The target is YwlE, a low molecular weight protein-tyrosine-phosphatase from Tissierellales, and the site poses a mixed problem. Two aromatic target residues, Y45 and F47, want greasy cover. Beside them lie acidic D124, E128 and E50, polar T10 and T13, and exposed loop backbone with hydrogen-bonding needs of its own. A good binder must satisfy both sorts of neighbour at once. Every structure and every verdict on binding here is computed; none of it has been measured.

Target sequence: MLKNILFVCTGNTCRSPMADGLFENMIENNKDNYSNISHTSAGIYVFGGERPTDEAIKVMAEEGIDISQYRSKGLTEKMVEDADVVFVMTKNHKNYMRNSYPSASEKIFTLKEYAYGKEDDIIDPFGEGMEVYRKVKEDIKDALEEILQKMRG

The starting binder is a 65-residue minibinder. Helix 2, helix 3 and the C-terminal loop face the target. It is the first parent sequence, and a swap is carried forward only if the result is predicted to bind better.

Starting binder: GLEELVERMEELVEYAEENGDKNARKFMRYLYRPVLKYAKLGDEKIVEEVVEVAERYLRGELPYN

In silico complex, binder last:
């Protein structure tokens, strides 16, 4: 079973904090099957520690999950080395990450590729409003549910 | 200086709005946030780093998103 999971997006203020928060909520609600799993998130282009976007905080609050204390952090080589798997949001993220960390290429996947076996993107909701954020959150949630099933298996 | 860097970033945002695809417009707007924040705090080094990333992206040197 994967024991150290890293979620990556561009800025670590929208998609990857939501993914990390949803993942935490899922494993906490199923502790008998998922124990001792480390997880975190990071961004490719981070400048200081930023809060998640207001929309990300609001849409996660609708799930009963509070990410308002999260602060963005820049991706490091050590994070990539320590991870058992790196989940990115898009094909472009995957290409960038595999080029930047070629020795880690085999553990870098988009969420939807790992969940469903097909390469597809989690779109960037930045600047799009609450309805797009809800759609993106549901896309992430659905992919993570499938990933957790595979992790048992 | 800081004023020049902020003006440059504003030019890059406007350029992306007029000429960029959806990803370019979003990324320039994302980068504008730390520019405004750290210019207000007087941190010229961070502002310069953000503007450099914005310029490299628009030149096609930083594919992502």
């Amino acid at each position: 079973m994967l024991k150290n999971i890293l979620f990556v997006c561009t800025g670590n203020t929208c998609r990857s904090p939501m993914a990390d928060g949803l993942f935490e909520n899922m494993i906490e609600n199923n502790k008998d099957n998922y124990s001792n799993i480390s997880h975190t998130s990071a961004g490719i282009y981070v400048f200081g520690g930023e809060r998640p976007t207001d929309e990300a905080i609001k849409v996660m609050a609708e799930e009963g999950i509070d990410i308002s204390q999260y602060r963005s952090k820049g991706l490091t080589e050590k994070m990539v080395e320590d991870a058992d798997v790196v989940f990115v949001m898009t094909k472009n993220h995957k290409n960038y990450m595999r080029n930047s960390y070629p020795s880690a290429s085999e553990k870098i996947f988009t969420l939807k590729e790992y969940a469903y076996g097909k390469e597809d993107d989690i779109i960037d909701p930045f600047g799009e409003g609450m309805e797009v954020y809800r759609k993106v959150k549901e896309d992430i949630k659905d992919a993570l549910e499938e990933i957790l099933q595979k992790m048992r298996g | 200086g800081l004023e020049e860097l902020v003006e440059r970033m504003e030019e890059l945002v406007e350029y992306a709005e007029e000429n960029g695809d959806k990803n370019a417009r979003k990324f320039m707007r994302y980068l504008y946030r730390p520019v405004l924040k750290y210019a207000k705090l007087g941190d010229e080094k961070i502002v310069e780093e953000v503007v450099e990333v914005a310029e490299r992206y628009l030149r096609g040197e930083l594919p992502y998103n």

## Trial 1: P34->L

P34 sits on helix 2 of the binder. Imagine a version that differs from the parent sequence only by P34->L. How would its affinity for the target compare?

Comparable: the predicted affinity is roughly unchanged, and the starting binder stays the parent. P34 rests against target F47; L34 does too, and also reaches E50. Elsewhere, binder Y38 gains a hydrogen bond to E50, while Y30 loses its hydrogen bonds to the backbone of G11 and Y45. These gains and losses may roughly cancel.

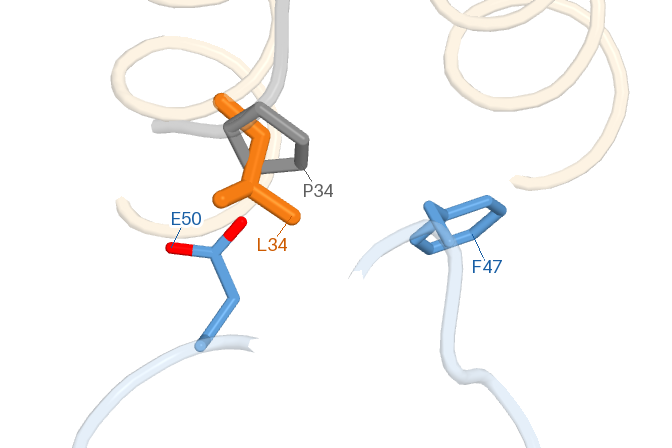
P34->L near target F47 and E50, with the old side chain gray, the new one orange and the target's residues blue. Throughout, dashed lines are the polar contacts of just the one model drawn; only those that persist from model to model count as bonds in the text.

## Trial 2: Y30->W + R33->L

Both positions are on helix 2. Could you say whether Y30->W + R33->L is a favourable change for binding the target?

Yes, favourable by prediction, and the pair is carried into the parent sequence. Y30 lies on G11 and F126 and hydrogen-bonds to the backbone of G11 and Y45. W30 gives up those bonds but covers G11, Y45, F47 and F126, and bonds to T13. L33 keeps the contact R33 had with F126. The broader aromatic surface of tryptophan probably helps, though the two swaps aren't separated here.

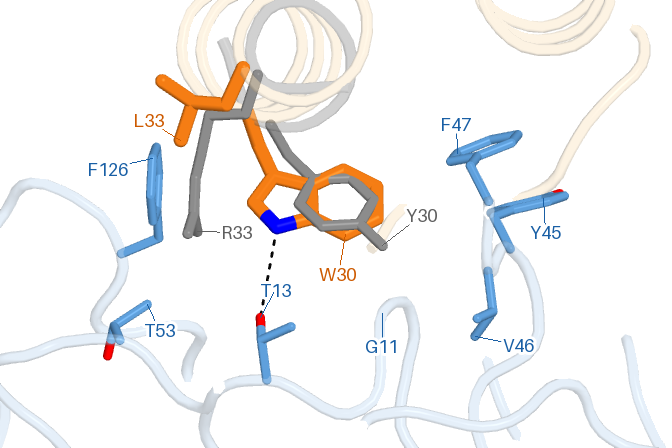
Y30->W and R33->L, with target residues including G11, T13, Y45, F47 and F126.

## Trial 3: E49->R

Position 49 is on helix 3, and this swap reverses its charge. How is the thermodynamic favourability of binding affected by E49->R?

It goes up, according to the model, so R49 joins the parent sequence. E49 already lies along F47. R49 keeps that contact and adds a hydrogen bond to the backbone of V46, which is the likeliest source of the gain. Binder Y38 also now rests against E50.

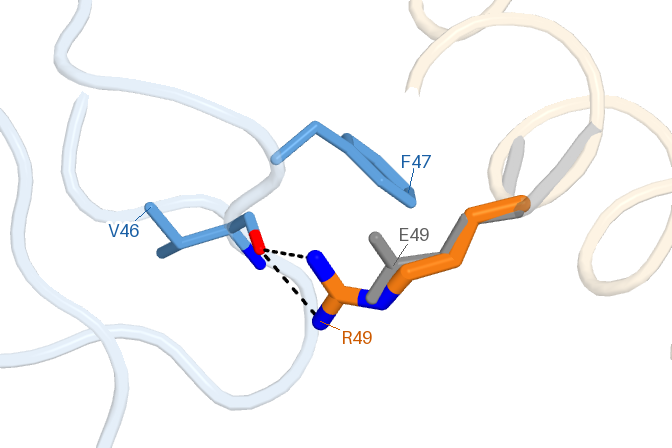
E49->R beside target V46 and F47.

## Trial 4: Y38->Q

Y38 is on helix 2. Does the Y38->Q variant hold on to the target more tightly?

Seemingly not; its predicted grip loosens greatly, and the parent sequence stands. Y38 covers G48 and E50 and hydrogen-bonds to E50. Q38 only grazes F47 and E50, with no hydrogen bond. Nearby, W30 loses Y45 and K37 loses its packing against E50. Glutamine is polar but has no aromatic ring, which may be why it can't replace tyrosine here.

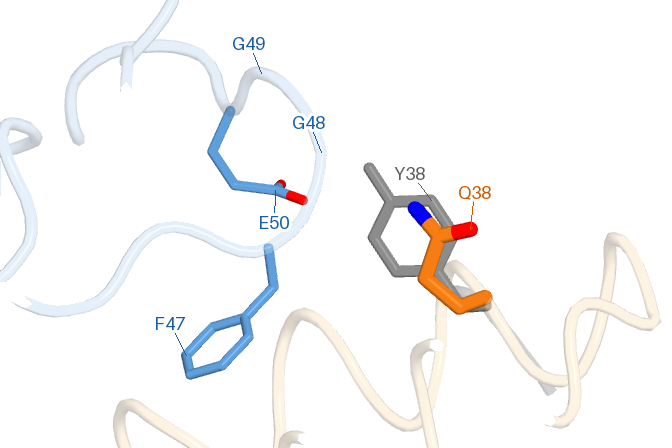
Y38->Q near target F47, G48, G49 and E50.

## Trial 5: F27->W

F27, also on helix 2, becomes a larger aromatic. Would the F27->W variant be a stronger or a weaker candidate for binding the target?

Much weaker, the prediction suggests, so F27 stays. In the parent sequence, F27 sits against T10 and Y45. The variant's modelled placement is too uncertain to read any contacts from. Tryptophan's extra bulk may not fit, but no contact shows this directly.

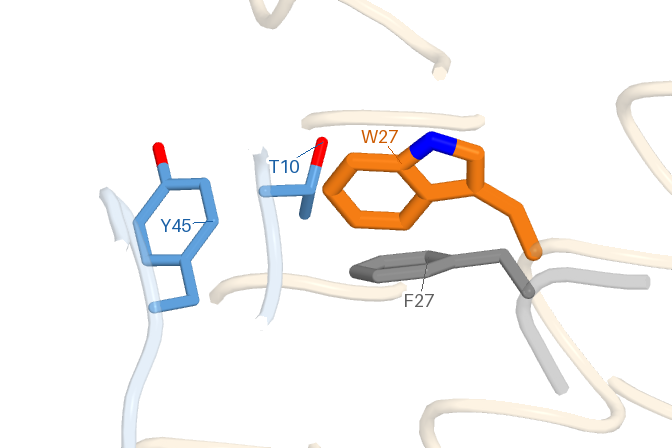
F27->W near target T10 and Y45.

## Trial 6: K37->H + Y38->Q

These are neighbours on helix 2. Picture the parent sequence with only K37->H + Y38->Q changed. How would its affinity for the target compare?

Far lower, by prediction, and the pair is dropped. K37 forms a salt bridge with E50, and Y38 hydrogen-bonds to the same residue. No trustworthy placement emerges for the variant. Y38->Q is already very costly alone, so the part played by H37 can't be told.

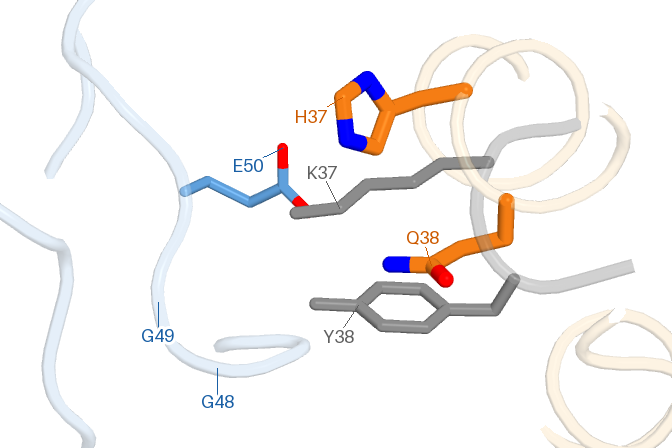
K37->H and Y38->Q near target G48, G49 and E50.

## Trial 7: W30->M

Position 30 holds the tryptophan carried forward earlier. Is W30->M a favourable change for binding the target?

No, it is predicted to be unfavourable, and W30 stays. W30 spans G11, Y45, F47 and F126 and hydrogen-bonds to T13. M30 keeps only F126. Methionine is greasy, but it has neither an aromatic ring nor a group to bond with T13, which plausibly explains the loss.

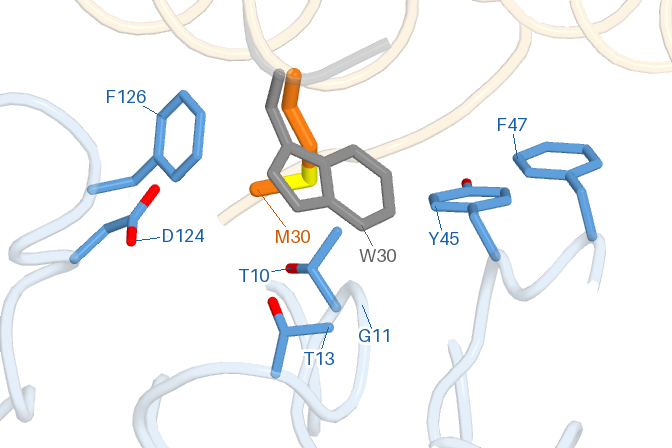
W30->M, with target residues including G11, T13, Y45, F47 and F126.

## Trial 8: L31->H + P34->R + V53->H

Two of these positions are on helix 2, and V53 is on helix 3. How do the three swaps together affect the thermodynamic favourability of binding?

It goes down sharply in the model, so none is kept. L31 and V53 both cover F47; H31 and H53 touch only Y45. R34 does gain a salt bridge with E50, but F27 loses Y45, and W30 loses G11 and T13. Putting polar histidines where greasy side chains met F47 is a likely cause, though the swaps can't be judged singly.

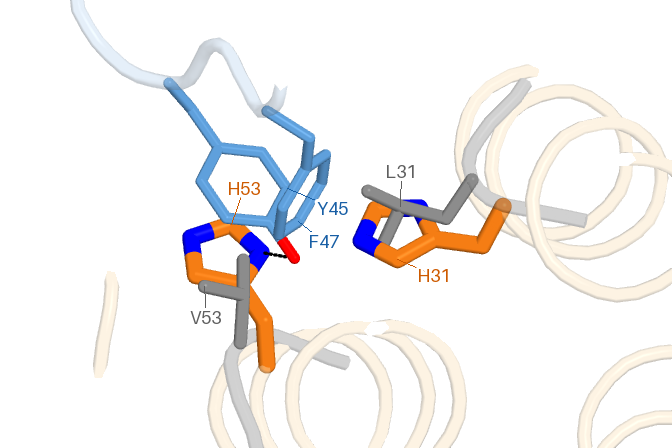
L31->H and V53->H near target Y45 and F47.

## Trial 9: V35->L + Y38->Q + I46->T

V35 and Y38 are on helix 2, I46 on helix 3. Does the variant with all three swaps hold on to the target more tightly?

Seemingly not; a much looser grip is predicted, and the parent sequence is unchanged. V35 has no lasting contact with the target, I46 only skims F47, and Y38 bonds to E50. The variant's pose is too unsure to interpret. Losing Y38 would be enough to explain the drop, leaving the other two swaps untested.

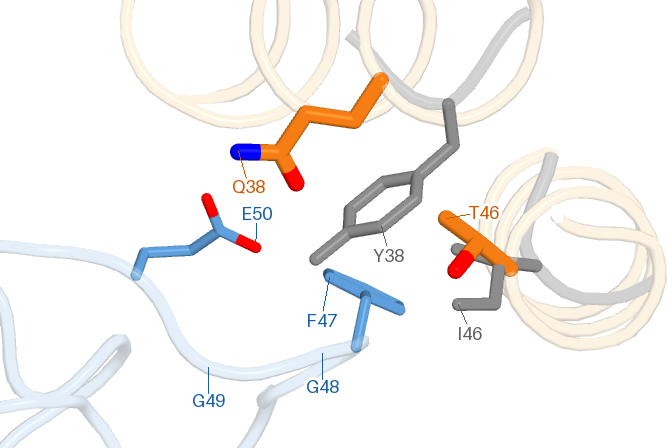
Y38->Q and I46->T laid onto the earlier design's pose, near target F47, G48, G49 and E50.

## Trial 10: L62->K

L62 is in the binder's C-terminal loop. Would the L62->K variant be a stronger or a weaker candidate for binding the target?

Weaker, it is predicted, so L62 remains. L62 nestles against Y45, whereas K62 makes only light contact with Y45 and Y96. Binder N65 also loses its hydrogen bond to R15. A charged side chain is probably a poorer partner for the ring of Y45 than a greasy one.

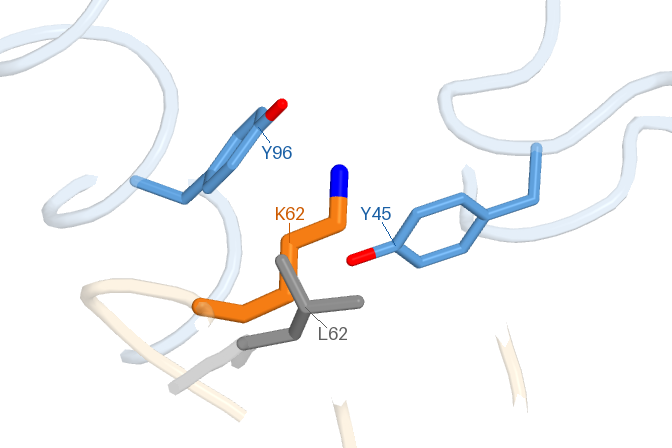
L62->K near target Y45 and Y96.

## Trial 11: F27->H

This is position 27 again, now with a smaller, more polar ring. If F27->H were the only difference from the parent sequence, how would affinity compare?

Much lower, on prediction, and F27 is kept. F27 covers T10 and Y45; H27 just brushes T10 and leaves Y45 alone. W30 picks up a contact with T10, which doesn't make up for it. Histidine's polarity likely suits the spot beside Y45 less well.

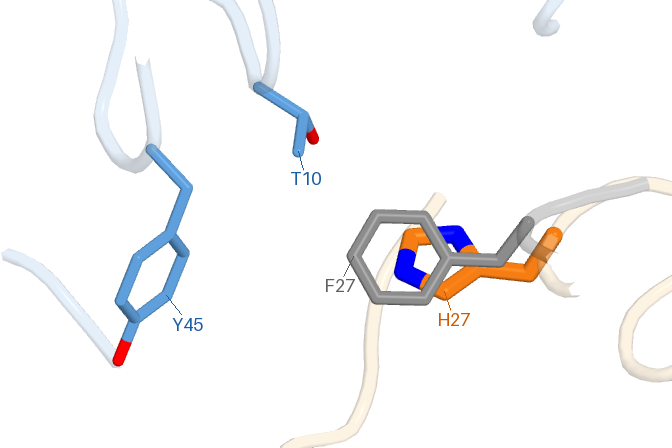
F27->H near target T10 and Y45.

## Trial 12: M28->L + Y38->Q + L41->K

All three positions are on helix 2. Would you call this combination favourable for binding the target?

It is strongly unfavourable, by prediction, and is set aside. Positions 28 and 41 have no lasting target contact before or after. Q38 lightly touches F47, G48 and E50 but loses the hydrogen bond to E50, and K37 no longer lies against E50. Y64 gains N92. The loss of tyrosine is the likeliest cause, in line with the single swap.

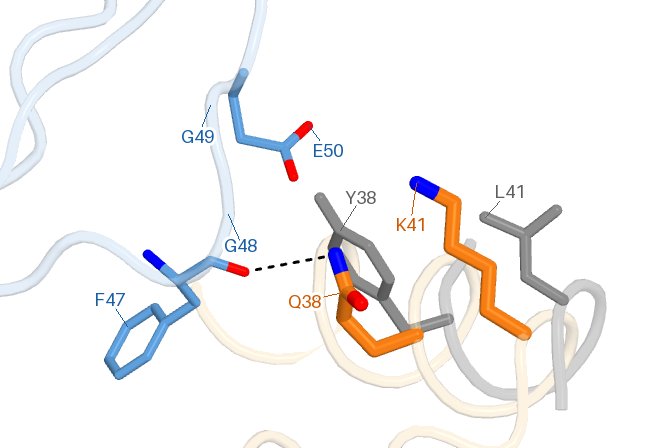
Y38->Q and L41->K near target F47, G48, G49 and E50.

## Trial 13: K26->A + L31->K

Both positions are on helix 2. What happens to the thermodynamic favourability of binding with K26->A + L31->K?

It is expected to fall a long way, so neither swap is taken up. K26 forms a salt bridge with E128 and hydrogen-bonds to the backbone of D124; L31 covers F47. The variant has no reliable modelled pose. Alanine can't supply the lost charge, a probable part of the problem, but the pair doesn't show how much each swap costs.

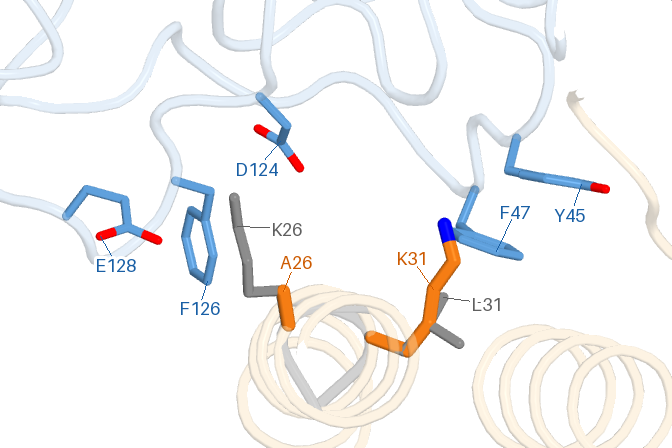
K26->A and L31->K laid onto the earlier design's pose, near target Y45, F47, D124, F126 and E128.

## Trial 14: Y38->Q + I46->M

Y38 is on helix 2 and I46 on helix 3. Does this double variant hold on to the target more tightly?

Seemingly not; its grip is predicted to loosen, and the parent sequence holds. Q38 now hydrogen-bonds to the backbone of F47, M46 rests on F47, and K37 bonds to the backbone of G49. Against that, Y38's contacts with G48 and E50 are gone, and R49 loses both V46 and F47. The predicted loss is smaller than for Y38->Q alone, so M46 may soften the damage.

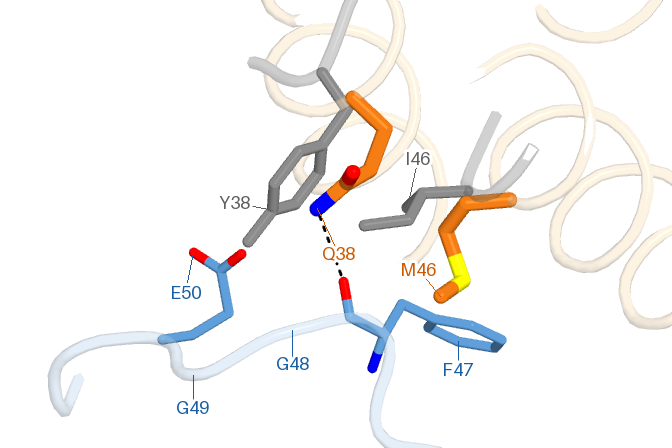
Y38->Q and I46->M near target F47, G48, G49 and E50.

## Trial 15: K37->E + R49->S + Y64->F

These swaps fall on helix 2, helix 3 and the C-terminal loop. Would the variant be a stronger or a weaker candidate for binding the target?

Far weaker, by prediction, and all three are left out. K37 pairs with E50, R49 bonds to the backbone of V46, and Y64 touches T10 and bonds to D124. The variant's placement is too uncertain to show what replaces them. E37 would put a negative charge near negative E50, a plausible source of harm, but the swaps aren't separated.

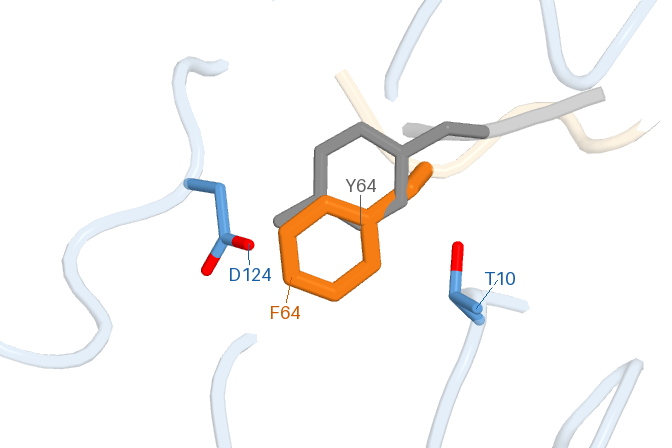
Y64->F near target T10 and D124.

## Trial 16: K22->V + Y32->R + V50->Y

K22 and Y32 are on helix 2, V50 on helix 3. With these three swaps as the only difference from the parent sequence, how would affinity compare?

Higher, the model predicts, and all three enter the parent sequence. V22 gives up K22's salt bridge with E128, and position 32 has no lasting contact either way. Y50 keeps V50's contact with F47 and adds hydrogen bonds to the backbone of F47 and G48. K37 and Y38 also gain bonds to the backbone of G49, while W30 loses Y45 and F47, and L31 loses F47. Y50's new bonds are the likeliest benefit, though the swaps arrive together.

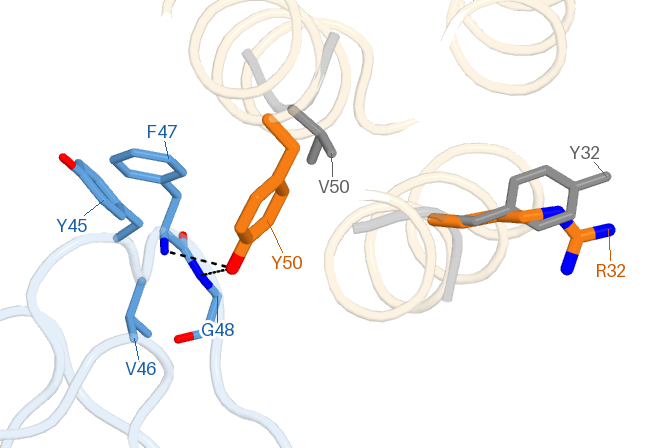
V50->Y and Y32->R near target Y45, V46, F47 and G48.

## Trial 17: I46->T + Y64->R

I46 is on helix 3 and Y64 in the C-terminal loop. Is this pair a favourable change for binding the target?

No, it is predicted to be unfavourable, so both original residues stay. T46 still rests against F47, as I46 does. Y64's hydrogen bond to D124 disappears; R64 instead bonds to N92 through its own backbone. N65 also loses its packing against D124. Weaker ties to D124 may explain the result, but T46 can't be cleared.

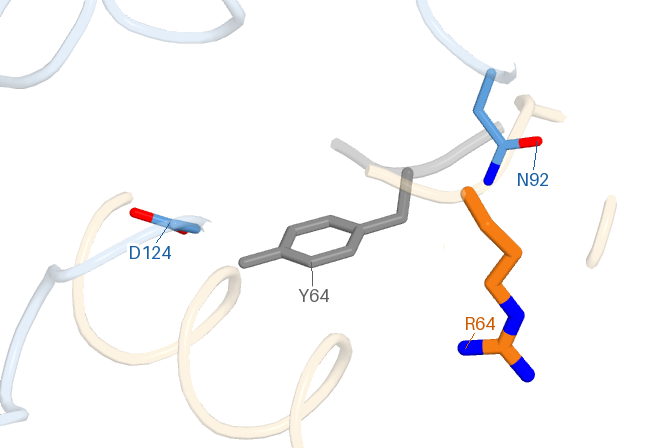
Y64->R near target N92 and D124.

## Trial 18: V22->E + L36->R + K37->H

All three positions are on helix 2. How is the thermodynamic favourability of binding affected?

It drops heavily, by prediction, and the parent sequence stays put. V22 and L36 have no lasting target contact. K37 forms a salt bridge with E50 and bonds to the backbone of G49. No dependable pose is available for the variant. Histidine carries a full positive charge less readily than lysine, which may weaken the pairing with E50, but the other swaps could also contribute.

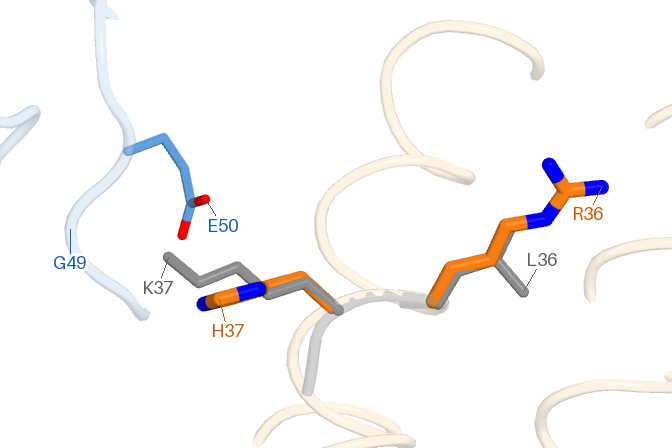
L36->R and K37->H laid onto the earlier design's pose, near target G49 and E50.

## Trial 19: L33->Q + R49->Q + L62->I

The swaps are on helix 2, helix 3 and the C-terminal loop. Does this variant hold on to the target more tightly?

Seemingly not; its predicted grip stays similar, and the swaps aren't adopted. Q33 still meets F126, Q49 still meets F47, and I62 still meets Y45. Y50 gains V46 and Y64 gains a backbone bond to T10, while K26 and N65 lose their packing against D124. Keeping the main contacts probably explains the small change.

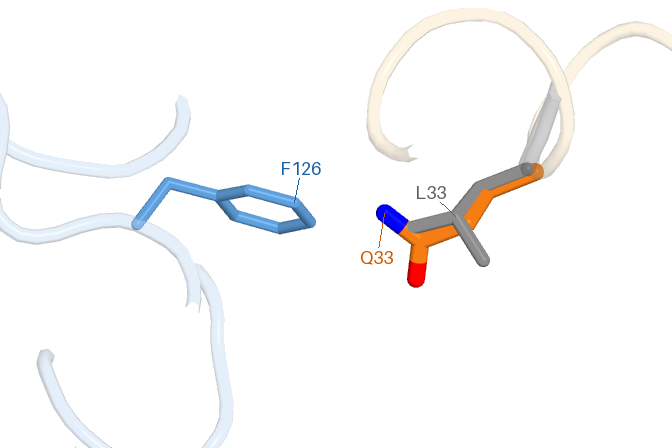
L33->Q near target F126.

## The best design and what the site wants

The overall best is the version from trial 16, which is predicted to bind far better than the starting binder. It carries K22->V, Y30->W, Y32->R, R33->L, E49->R and V50->Y.

Best binder: GLEELVERMEELVEYAEENGDVNARKFMRWLRLPVLKYAKLGDEKIVERYVEVAERYLRGELPYN

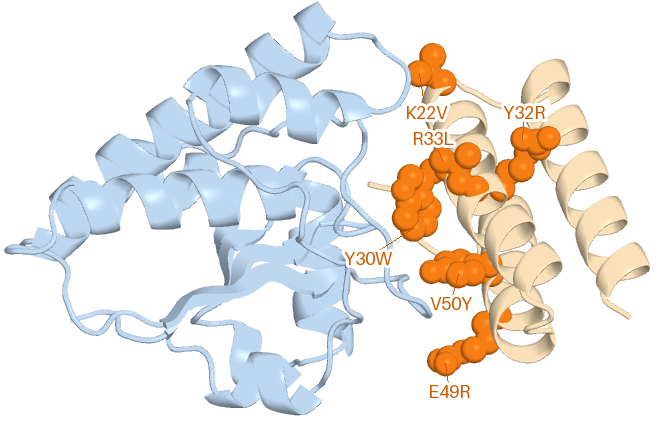
The whole final complex, target pale blue and binder pale orange, with side chains that differ from the start as orange spheres.

Around Y45 and F47, the predictions favor greasy or aromatic side chains. Position 27 wants phenylalanine: tryptophan and histidine each fail there alone. Position 30 favors tryptophan over methionine. Position 62 wants a greasy residue; lysine does worse, while isoleucine seems tolerated. L31 and V53 probably belong to this greasy cover too, though they were changed only in company.

Around E50, keep Y38, whose ring and hydrogen bond glutamine doesn't replace. K37 probably needs its positive charge, but its swaps always came with others. On helix 3, R49 improves on glutamate, and glutamine may also serve. Y50 looks valuable for its bonds to the loop backbone, though its own share is unproven.

Near D124 and E128, K26 and Y64 look worth keeping, again without a swap that isolates either. N65, never changed, bonds to T10, R15, D124 and T90. Avoid placing negative charge opposite E50, polar residues against Y45 and F47, or a bulkier ring at position 27.